# A minibinder against a Nonlabens DUF4174 protein

The target was a DUF4174 domain-containing protein from Nonlabens, possibly a single domain of the full protein.

Target sequence: MTSSQTIEKHRWENRILLVISEENNSNEEYSNQLQVINDSLEGYTERKLIVYTVLPNKYRLLGITTNQEANWIKNSKLYSTYNENKKPFKVVLIGLDGGVKEERNAAISSEELFAIIDGMPMRRSELNRK

Starting sequence of the 73-residue binder: SLSLEEKYNQRKEIAEHLAEYPEFRKFAEKMLKKMEELKSKGKLDKEIFEKIKKEFDKFMEELQKMGGKPFNI

A model of the two together, with the target as the first chain:
């Protein structure tokens, strides 16, 4: 499956956070990001936000965000597409439309991530209907 | 992952959001009618949902060509 097909299958259904790291992950940002996600799962679910962990030659849907056990999938294109400059750590927020909405080279707090999502026109519309 | 009903409802909500904008309203209302017509043929199963998804994807591709803030979603 190409990197485009991986993202495309979630269009109009889920927002996606890509957590991208180099393979020999002693990177503190990666560990911090996983901990932050684990501490905020209800907020992820409410926003239909799923997480992929992405390494240079494999990626995996993070099971704690979907209640599904997931295996690593051999693939180098997801990493090369979203981390062309090969940063040691990167997070990428992909909207319902499949477009990149935020990109940074450090862990993102749930407070800041949710503020970005909650400011989007569709998310505001979702909240107003409640 | 989302149920077929949840996948349908998410798409309905997107179309309803777009209908709030004058430049998209007529197209979005037509899409909402089409979606309801297809859904009303029986229980929402994979076959019916796939027809709805095909029409919805076409609708979104056409509207994205027009662009603008409504598509920051």
């Amino acid at each position: 499956m190409t990197s485009s097909q991986t993202i495309e299958k979630h269009r109009w259904e889920n927002r996606i956070l890509l957590v991208i790291s180099e393979e020999n992950n002693s990177n503190e940002e990666y560990s911090n990001q996983l901990q932050v996600i684990n501490d905020s799962l209800e907020g992820y679910t409410e926003r239909k936000l799923i997480v992929y962990t992405v390494l240079p030659n494999k990626y995996r849907l993070l099971g704690i965000t979907t209640n599904q056990e997931a295996n690593w999938i051999k693939n180098s294109k997801l990493y090369s597409t979203y981390n062309e400059n090969k940063k040691p750590f990167k997070v990428v927020l992909i909207g319902l439309d499949g477009g990149v909405k935020e990109e940074r080279n450090a862990a993102i707090s749930s407070e800041e991530l949710f503020a970005i999502i909650d400011g989007m026109p569709m998310r505001r519309s979702e909240l107003n209907r409640k | 992952s989302l149920s077929l009903e949840e996948k349908y409802n998410q798409r309905k909500e997107i179309a309803e959001h777009l209908a709030e904008y004058p430049e998209f309203r007529k197209f979005a209302e037509k899409m909402l009618k089409k979606m309801e017509e297809l859904k009303s043929k029986g229980k929402l199963d994979k076959e019916i949902f796939e027809k709805i998804k095909k029409e919805f994807d076409k609708f979104m591709e056409e509207l994205q060509k027009m662009g603008g803030k409504p598509f920051n979603i």

The target's site comprised loop residues Arg11 to Asn14, Lys48, Gln68, Gly95 to Asp97 and Met120, strand residue Lys101, and helical residues Pro121, Met122, Ser125, Glu126 and Arg129. All structures and binding outcomes here came from computation, not measurement.

Each candidate was made from the best design so far, called the parent sequence, and compared with it. Both chains had an Arg11 and a Glu13, so ownership is spelled out. Swaps always refer to the binder.

## Helix 1 and the surface from Trp12 to Glu126

The first candidate, E13D, shortened the binder's Glu13, which sat in helix 1 near the like-charged target Glu126. Against the parent sequence, it likely tied on predicted binding and was not kept. Asp13 only grazed the target's Met122 and Arg129, and binder Glu20 gained a salt bridge to Arg129. Any relief of repulsion apparently mattered little.

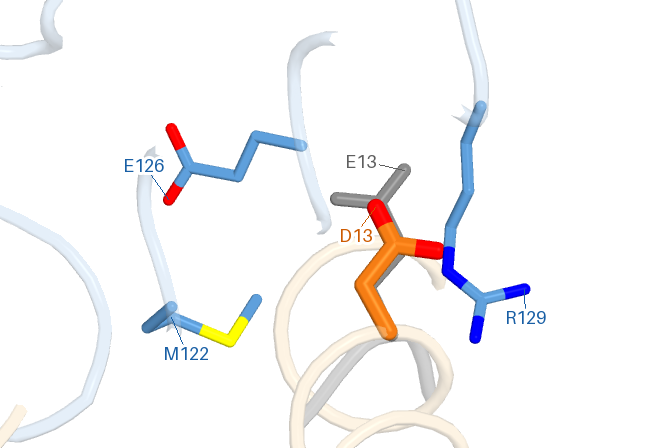
E13D is shown with Met122, Glu126 and Arg129, with the old side chain gray, the new one orange and target residues blue. Dashes in these pictures mark polar contacts in a single prediction; the text counts only contacts that most of the models share.

I14W enlarged the binder's Ile14, which packed against the target's Trp12 and Met122. With this swap, predicted affinity fell steeply. No reliable bound structure emerged, suggesting that an indole ring was too bulky for the space isoleucine filled.

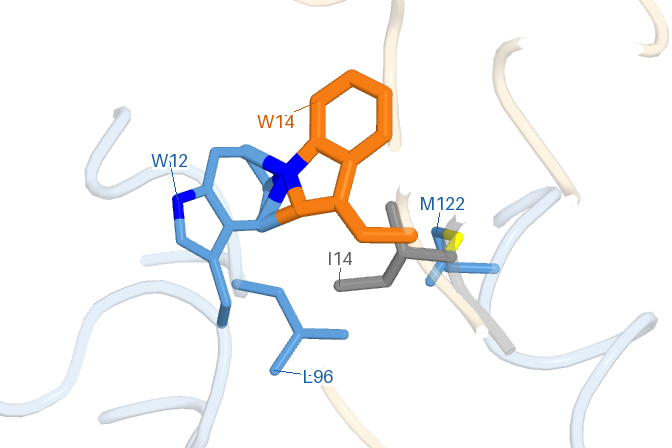
I14W is shown with the target's Trp12, Leu96 and Met122.

E13K/N72E reversed the binder charge near target Glu126 and replaced Asn72, a C-terminal loop residue that hydrogen-bonded to target Lys101 and rested on Pro121. The computed call was much worse. The model could not place the binder with confidence. Both new charges looked complementary on paper, and the damage could not be assigned to either alone.

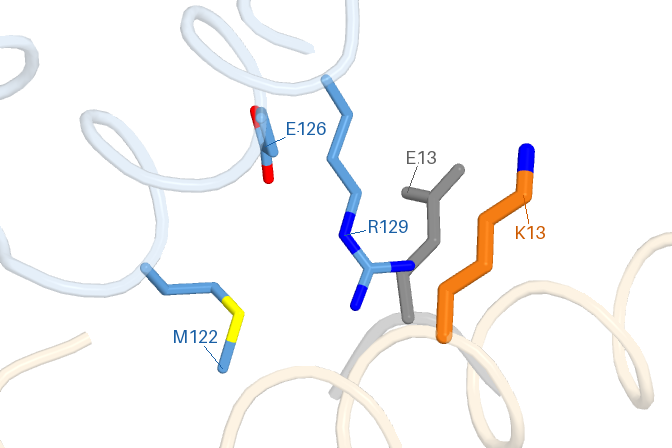
E13K is shown with the target's Met122, Glu126 and Arg129.

R11H replaced the binder's Arg11, which lay against the target's Trp12 and Glu13 and formed a salt bridge with the latter. The variant's predicted affinity probably sank below that of the parent sequence. His11 kept the packing but lost the salt bridge, the likely cost of a shorter, mostly neutral side chain. Binder Gln10 picked up contact with target Glu13, while Gln64 lost its hydrogen bond to target Arg11.

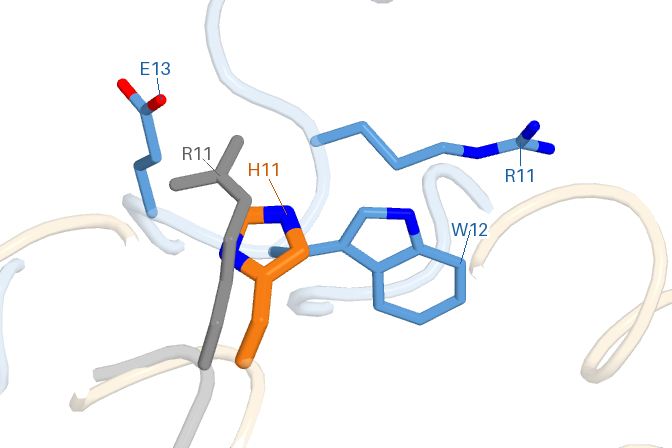
R11H is shown with the target's Arg11, Trp12 and Glu13.

L4I altered a leucine early in helix 1 that had no steady contact with the target. Modelled binding stayed level, and the swap was dropped. Ile4 also stayed clear of the target, which probably explained the tie. Binder Glu13 no longer sat close to target Glu126, with no evident benefit.

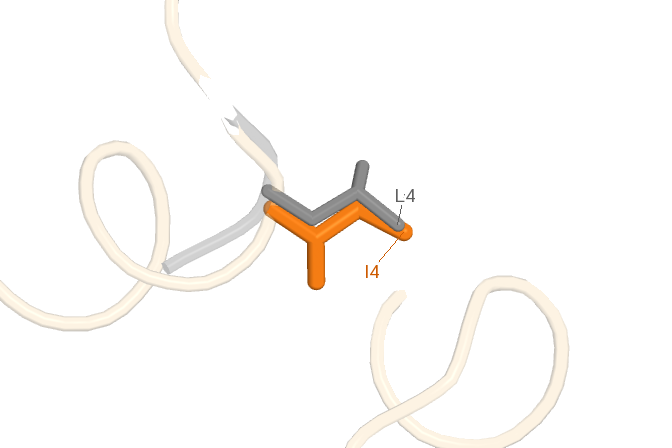
L4I is shown, with no target residue close enough to draw.

E13R/E20D put arginine near target Glu126 and shortened binder Glu20, which brushed Ser125. Against the parent sequence, the pair lost heavily on predicted binding. The complex had no dependable arrangement. A positive residue at binder position 13 might have been repelled by the target's Lys48 or Arg129, but neither lysine nor arginine was tested there alone.

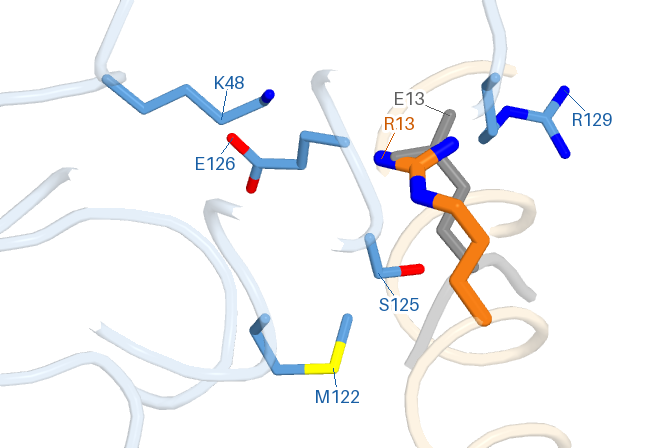
E13R is shown with the target's Lys48, Met122, Ser125, Glu126 and Arg129.

## The terminal loops and the helices beside them

N72Q lengthened the binder amide that contacted the target's Lys101 and Pro121. With glutamine there, predicted affinity fell sharply. No trustworthy pose remained. Since the functional group was unchanged, length was the likely problem, and it may also have affected the earlier Glu72.

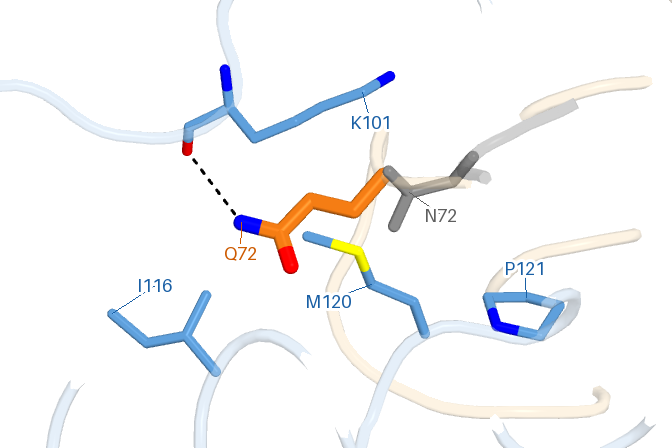
N72Q is shown with the target's Lys101, Ile116, Met120 and Pro121.

K7E reversed the charge of binder Lys7, which lay against the target's Glu13. The prediction called it far worse. The binder's placement became uncertain, plausibly because an acid now faced another acid.

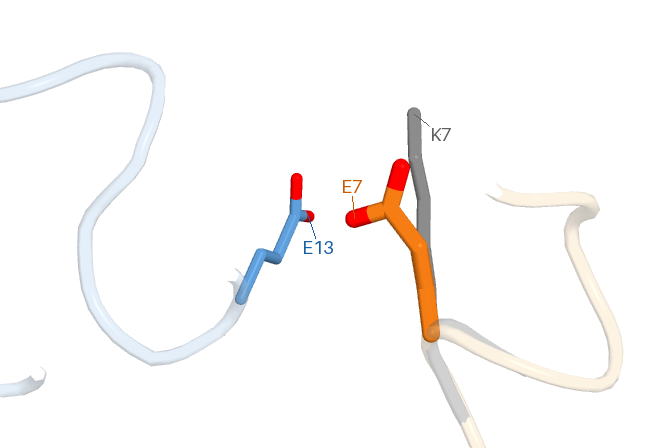
K7E is shown with the target's Glu13.

L2F put an aromatic ring in the binder's N-terminal loop, where Leu2 touched target Glu13. Its predicted affinity stayed about level, so the parent sequence stood. Phe2 lay against the target's Asn14 and Lys48 instead, and binder Glu20 paired with Arg129. The chain end seemed able to trade one contact for another.

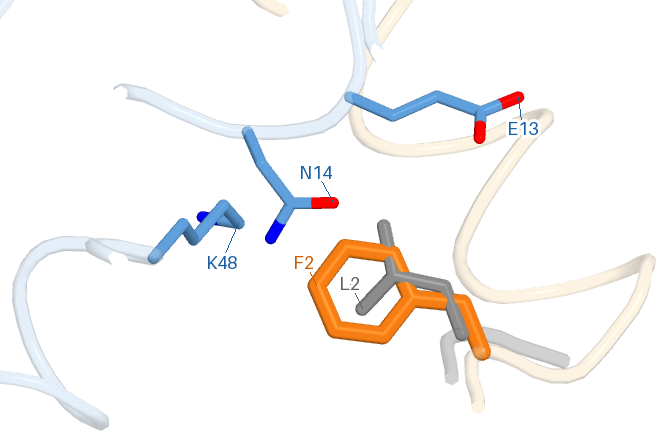
L2F is shown with the target's Glu13, Asn14 and Lys48.

H17I/Q64E changed binder His17, which rested on the target's Pro121 and Met122, and helix 3 residue Gln64, which hydrogen-bonded to target Arg11 and touched Trp12. Computed binding held level, and neither swap was kept. Ile17 packed along the target's Met122, Ser125, Glu126 and Arg129, while Glu64 made no lasting contact. Binder Glu20 paired with Arg129, and binder Glu13 was no longer near Glu126. Gains and losses may have cancelled.

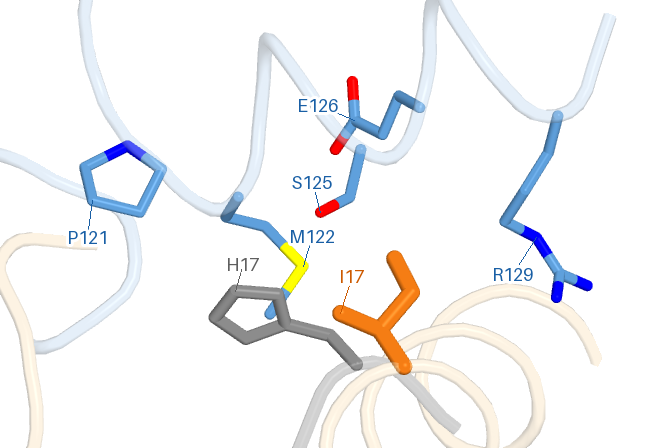
H17I is shown with the target's Pro121, Met122, Ser125, Glu126 and Arg129.

F56P/K69L replaced binder Phe56, which packed on target Trp12 from helix 3, and loop residue Lys69, which grazed Pro121. This candidate lost to the parent sequence by a wide predicted margin. It yielded no credible complex. Proline removed an aromatic contact and could have disrupted the helix, making it the likelier cause, though it was not tested alone.

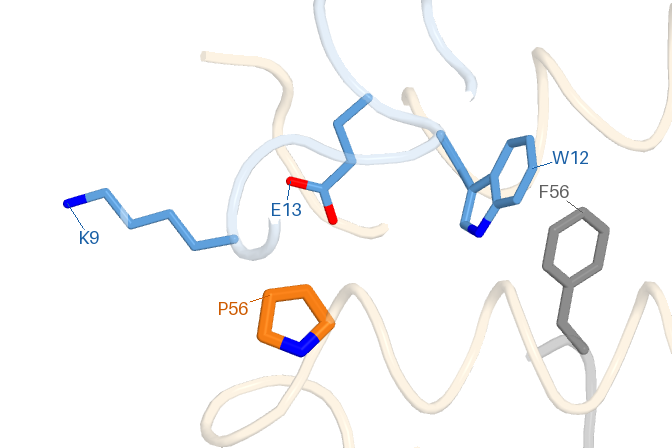
F56P is shown with the target's Lys9, Trp12 and Glu13.

N72D put an acid in place of the binder asparagine beside target Lys101 and Pro121. Affinity was predicted to hold steady, and the parent sequence remained. Asp72 formed a salt bridge with Lys101 and kept the Pro121 contact, while binder Glu20 paired with Arg129. Taken with the glutamine and glutamate variants, this suggested that a short side chain mattered more here than charge.

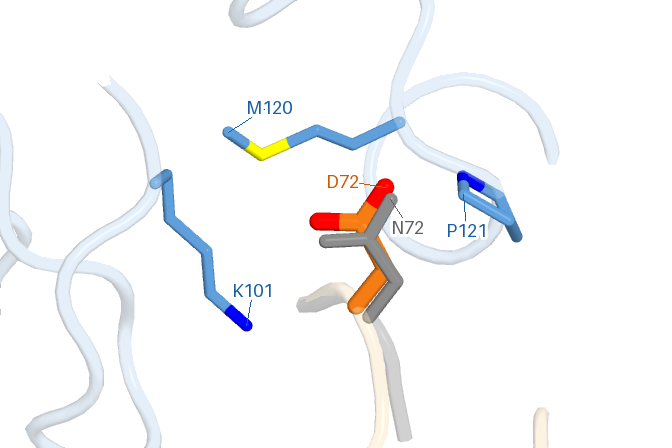
N72D is shown with the target's Lys101, Met120 and Pro121.

## Helices 1 and 3 around the Trp12 loop

K7R/Q10A changed binder Lys7, which touched target Glu13, and Gln10, which leaned on target Lys48. The computed call was better, and this became the parent sequence. Arg7 kept the packing and added a salt bridge to target Glu13, while Ala10 only skimmed the target's Trp12, Glu13 and Lys48. The binder's own Glu13 now paired with Lys48, and its Glu16 packed against Arg129. Arginine's reach and the room left by alanine could both have helped, but neither swap was isolated.

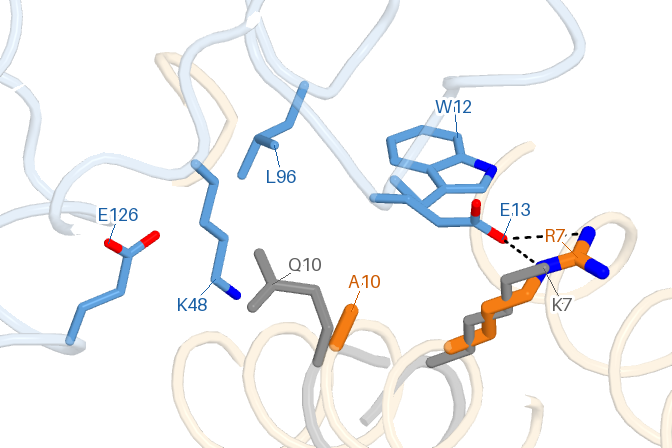
K7R/Q10A is shown with the target's Trp12, Glu13, Lys48, Leu96 and Glu126.

E20D/F56Q shortened binder Glu20, by now salt-bridged to target Arg129, and made the Trp12-packing Phe56 polar. The variant's predicted affinity sank far below that of the parent sequence. No convincing pose was found. Aspartate may have fallen short of Arg129, and glutamine probably covered Trp12 poorly. Either could have been responsible.

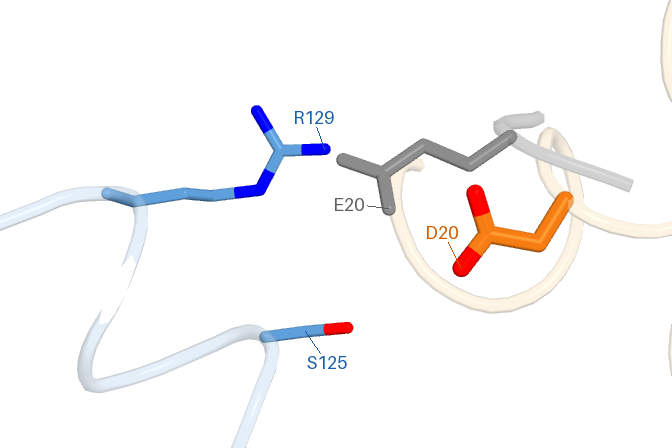
E20D is shown with the target's Ser125 and Arg129.

R7H/F49E replaced binder Arg7, salt-bridged to target Glu13, and helix 3 residue Phe49, which lightly touched that same acid. Modelled binding dropped steeply. The binder had no well-defined position on the target. Together the swaps removed a positive charge and added a negative one near an acid, and Glu49 might also have unsettled the binder's fold.

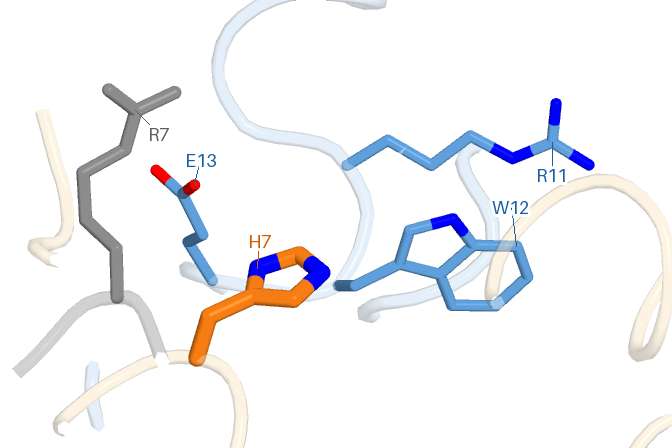
R7H is shown with the target's Arg11, Trp12 and Glu13.

I14R/D57A replaced binder Ile14, which packed on target Trp12 and Met122, and Asp57, which in this parent sequence hydrogen-bonded to Trp12 from helix 3. The pair lost badly on predicted binding. The modelled complex was unreliable. A long, charged residue probably fitted the hydrophobic patch poorly, and alanine could not supply the side-chain hydrogen bond, but their separate costs were unknown.

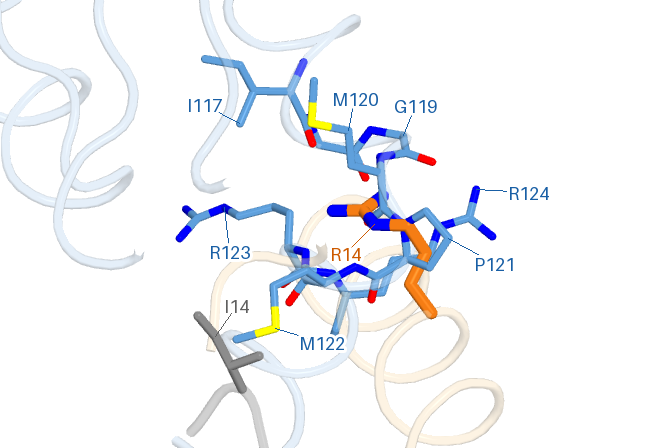
I14R is shown with the target's Ile117 to Arg124.

## The C-terminal loop and the polar contacts of helix 1

F71L trimmed a binder loop residue that made only glancing contact with the target's Asp97 and Lys101. With leucine there, predicted affinity rose, and this candidate became the parent sequence. Leu71 merely brushed Asp97, and binder Ile73 lost a backbone hydrogen bond to target Arg15. The contacts did not explain the gain.

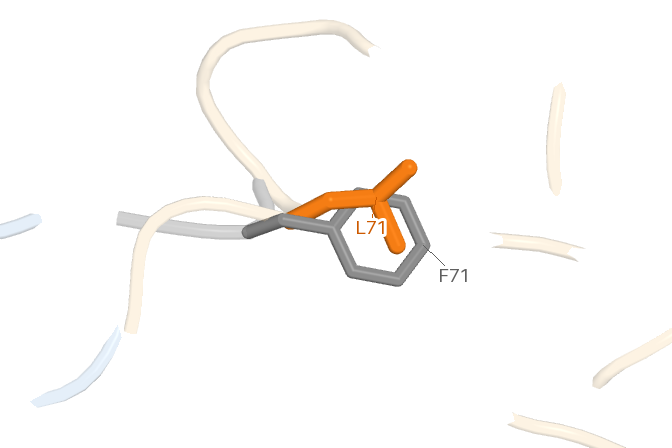
F71L is shown, with no target residue close enough to draw.

R7K/A10W returned lysine to the binder position salt-bridged to target Glu13 and enlarged Ala10, which skimmed the target's Trp12, Glu13 and Lys48. The prediction called it much worse. Trp10 hydrogen-bonded to the backbone of target Glu13 and packed on that residue, Lys48, Leu96, Met122 and Glu126. Binder Gln64 also regained its contacts with target Arg11 and Trp12.

However, Lys7 touched target Glu13 without a salt bridge, binder Arg11 came off Trp12, and binder Glu13 moved away from both Lys48 and Glu126. The large ring may have shifted helix 1, although the lysine could have shared the blame. New contacts evidently did not guarantee a better prediction.

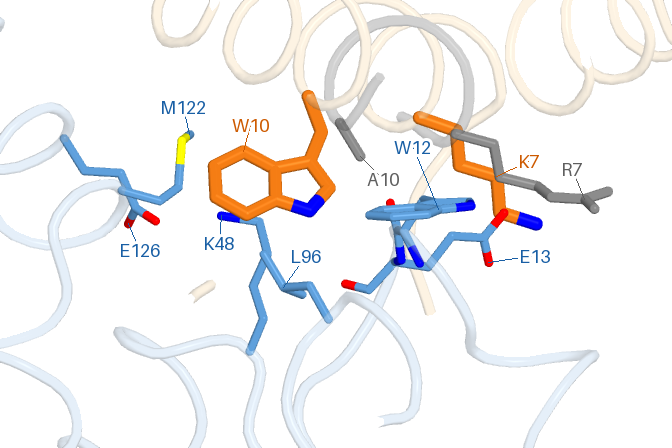
R7K/A10W is shown with the target's Trp12, Glu13, Lys48, Leu96, Met122 and Glu126.

E16D shortened binder Glu16, which engaged target Arg129 through packing, a salt bridge and a backbone hydrogen bond. The variant's predicted affinity sank far below that of the parent sequence. No confident complex was obtained. Charge was conserved, so lost reach or aspartate's weaker preference for helices was the likely cause.

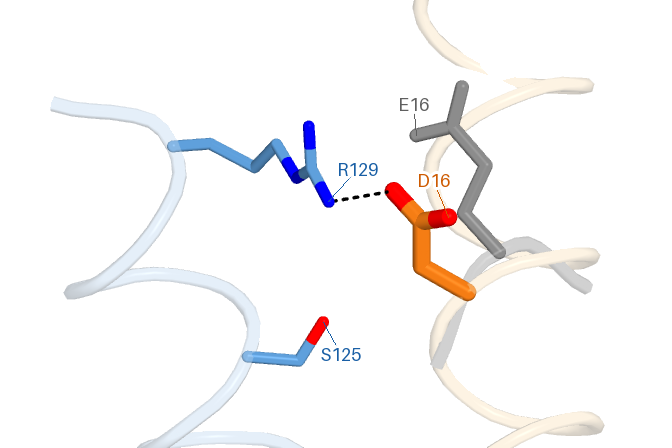
E16D is shown with the target's Ser125 and Arg129.

## What the target wants from a binder

The best design carried K7R/Q10A/F71L. It was predicted to bind far better than the start, with a confidently modelled interface.

Final sequence: SLSLEERYNARKEIAEHLAEYPEFRKFAEKMLKKMEELKSKGKLDKEIFEKIKKEFDKFMEELQKMGGKPLNI

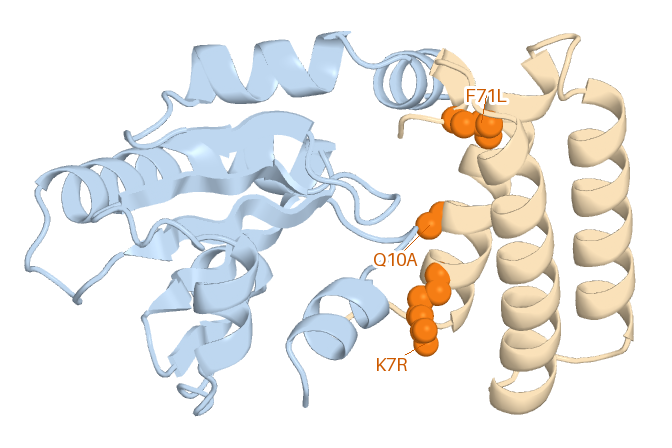
The whole final complex is shown with the target pale blue, the binder pale orange and side chains that differ from the start as orange spheres.

The predictions favored a snug hydrophobic center on the target's Trp12 and Met122. Binder Ile14 and Ile73 packed on both, and Ile73 also held target Leu96 through packing and a backbone hydrogen bond. Phe56 and Met60 covered Trp12, and Asp57 hydrogen-bonded to it. Positions 57, 60 and 73 were never tested alone, so their roles rested mainly on the modelled structure.

Around that center, the predictions favored charges with enough reach: binder arginines at 7 and 11 for target Glu13, and glutamates at 16 and 20 for Arg129. An acid at binder position 13 could pair with target Lys48 despite the nearby Glu126. Target Lys101 suited a short asparagine or aspartate at 72. The best design also had a small residue at 10, leucine at 71, and His17 against the target's Pro121, Met122 and Ser125. Positions 2 and 4 tolerated the hydrophobic swaps tried.

The clearest things to avoid, by prediction, were an acid at binder position 7, histidine at 11, tryptophan at 14, aspartate at 16 and glutamine at 72. Paired swaps also cast doubt on tryptophan at 10, a positive charge at 13 or 14, aspartate at 20, an acid at 49 and the loss of Phe56.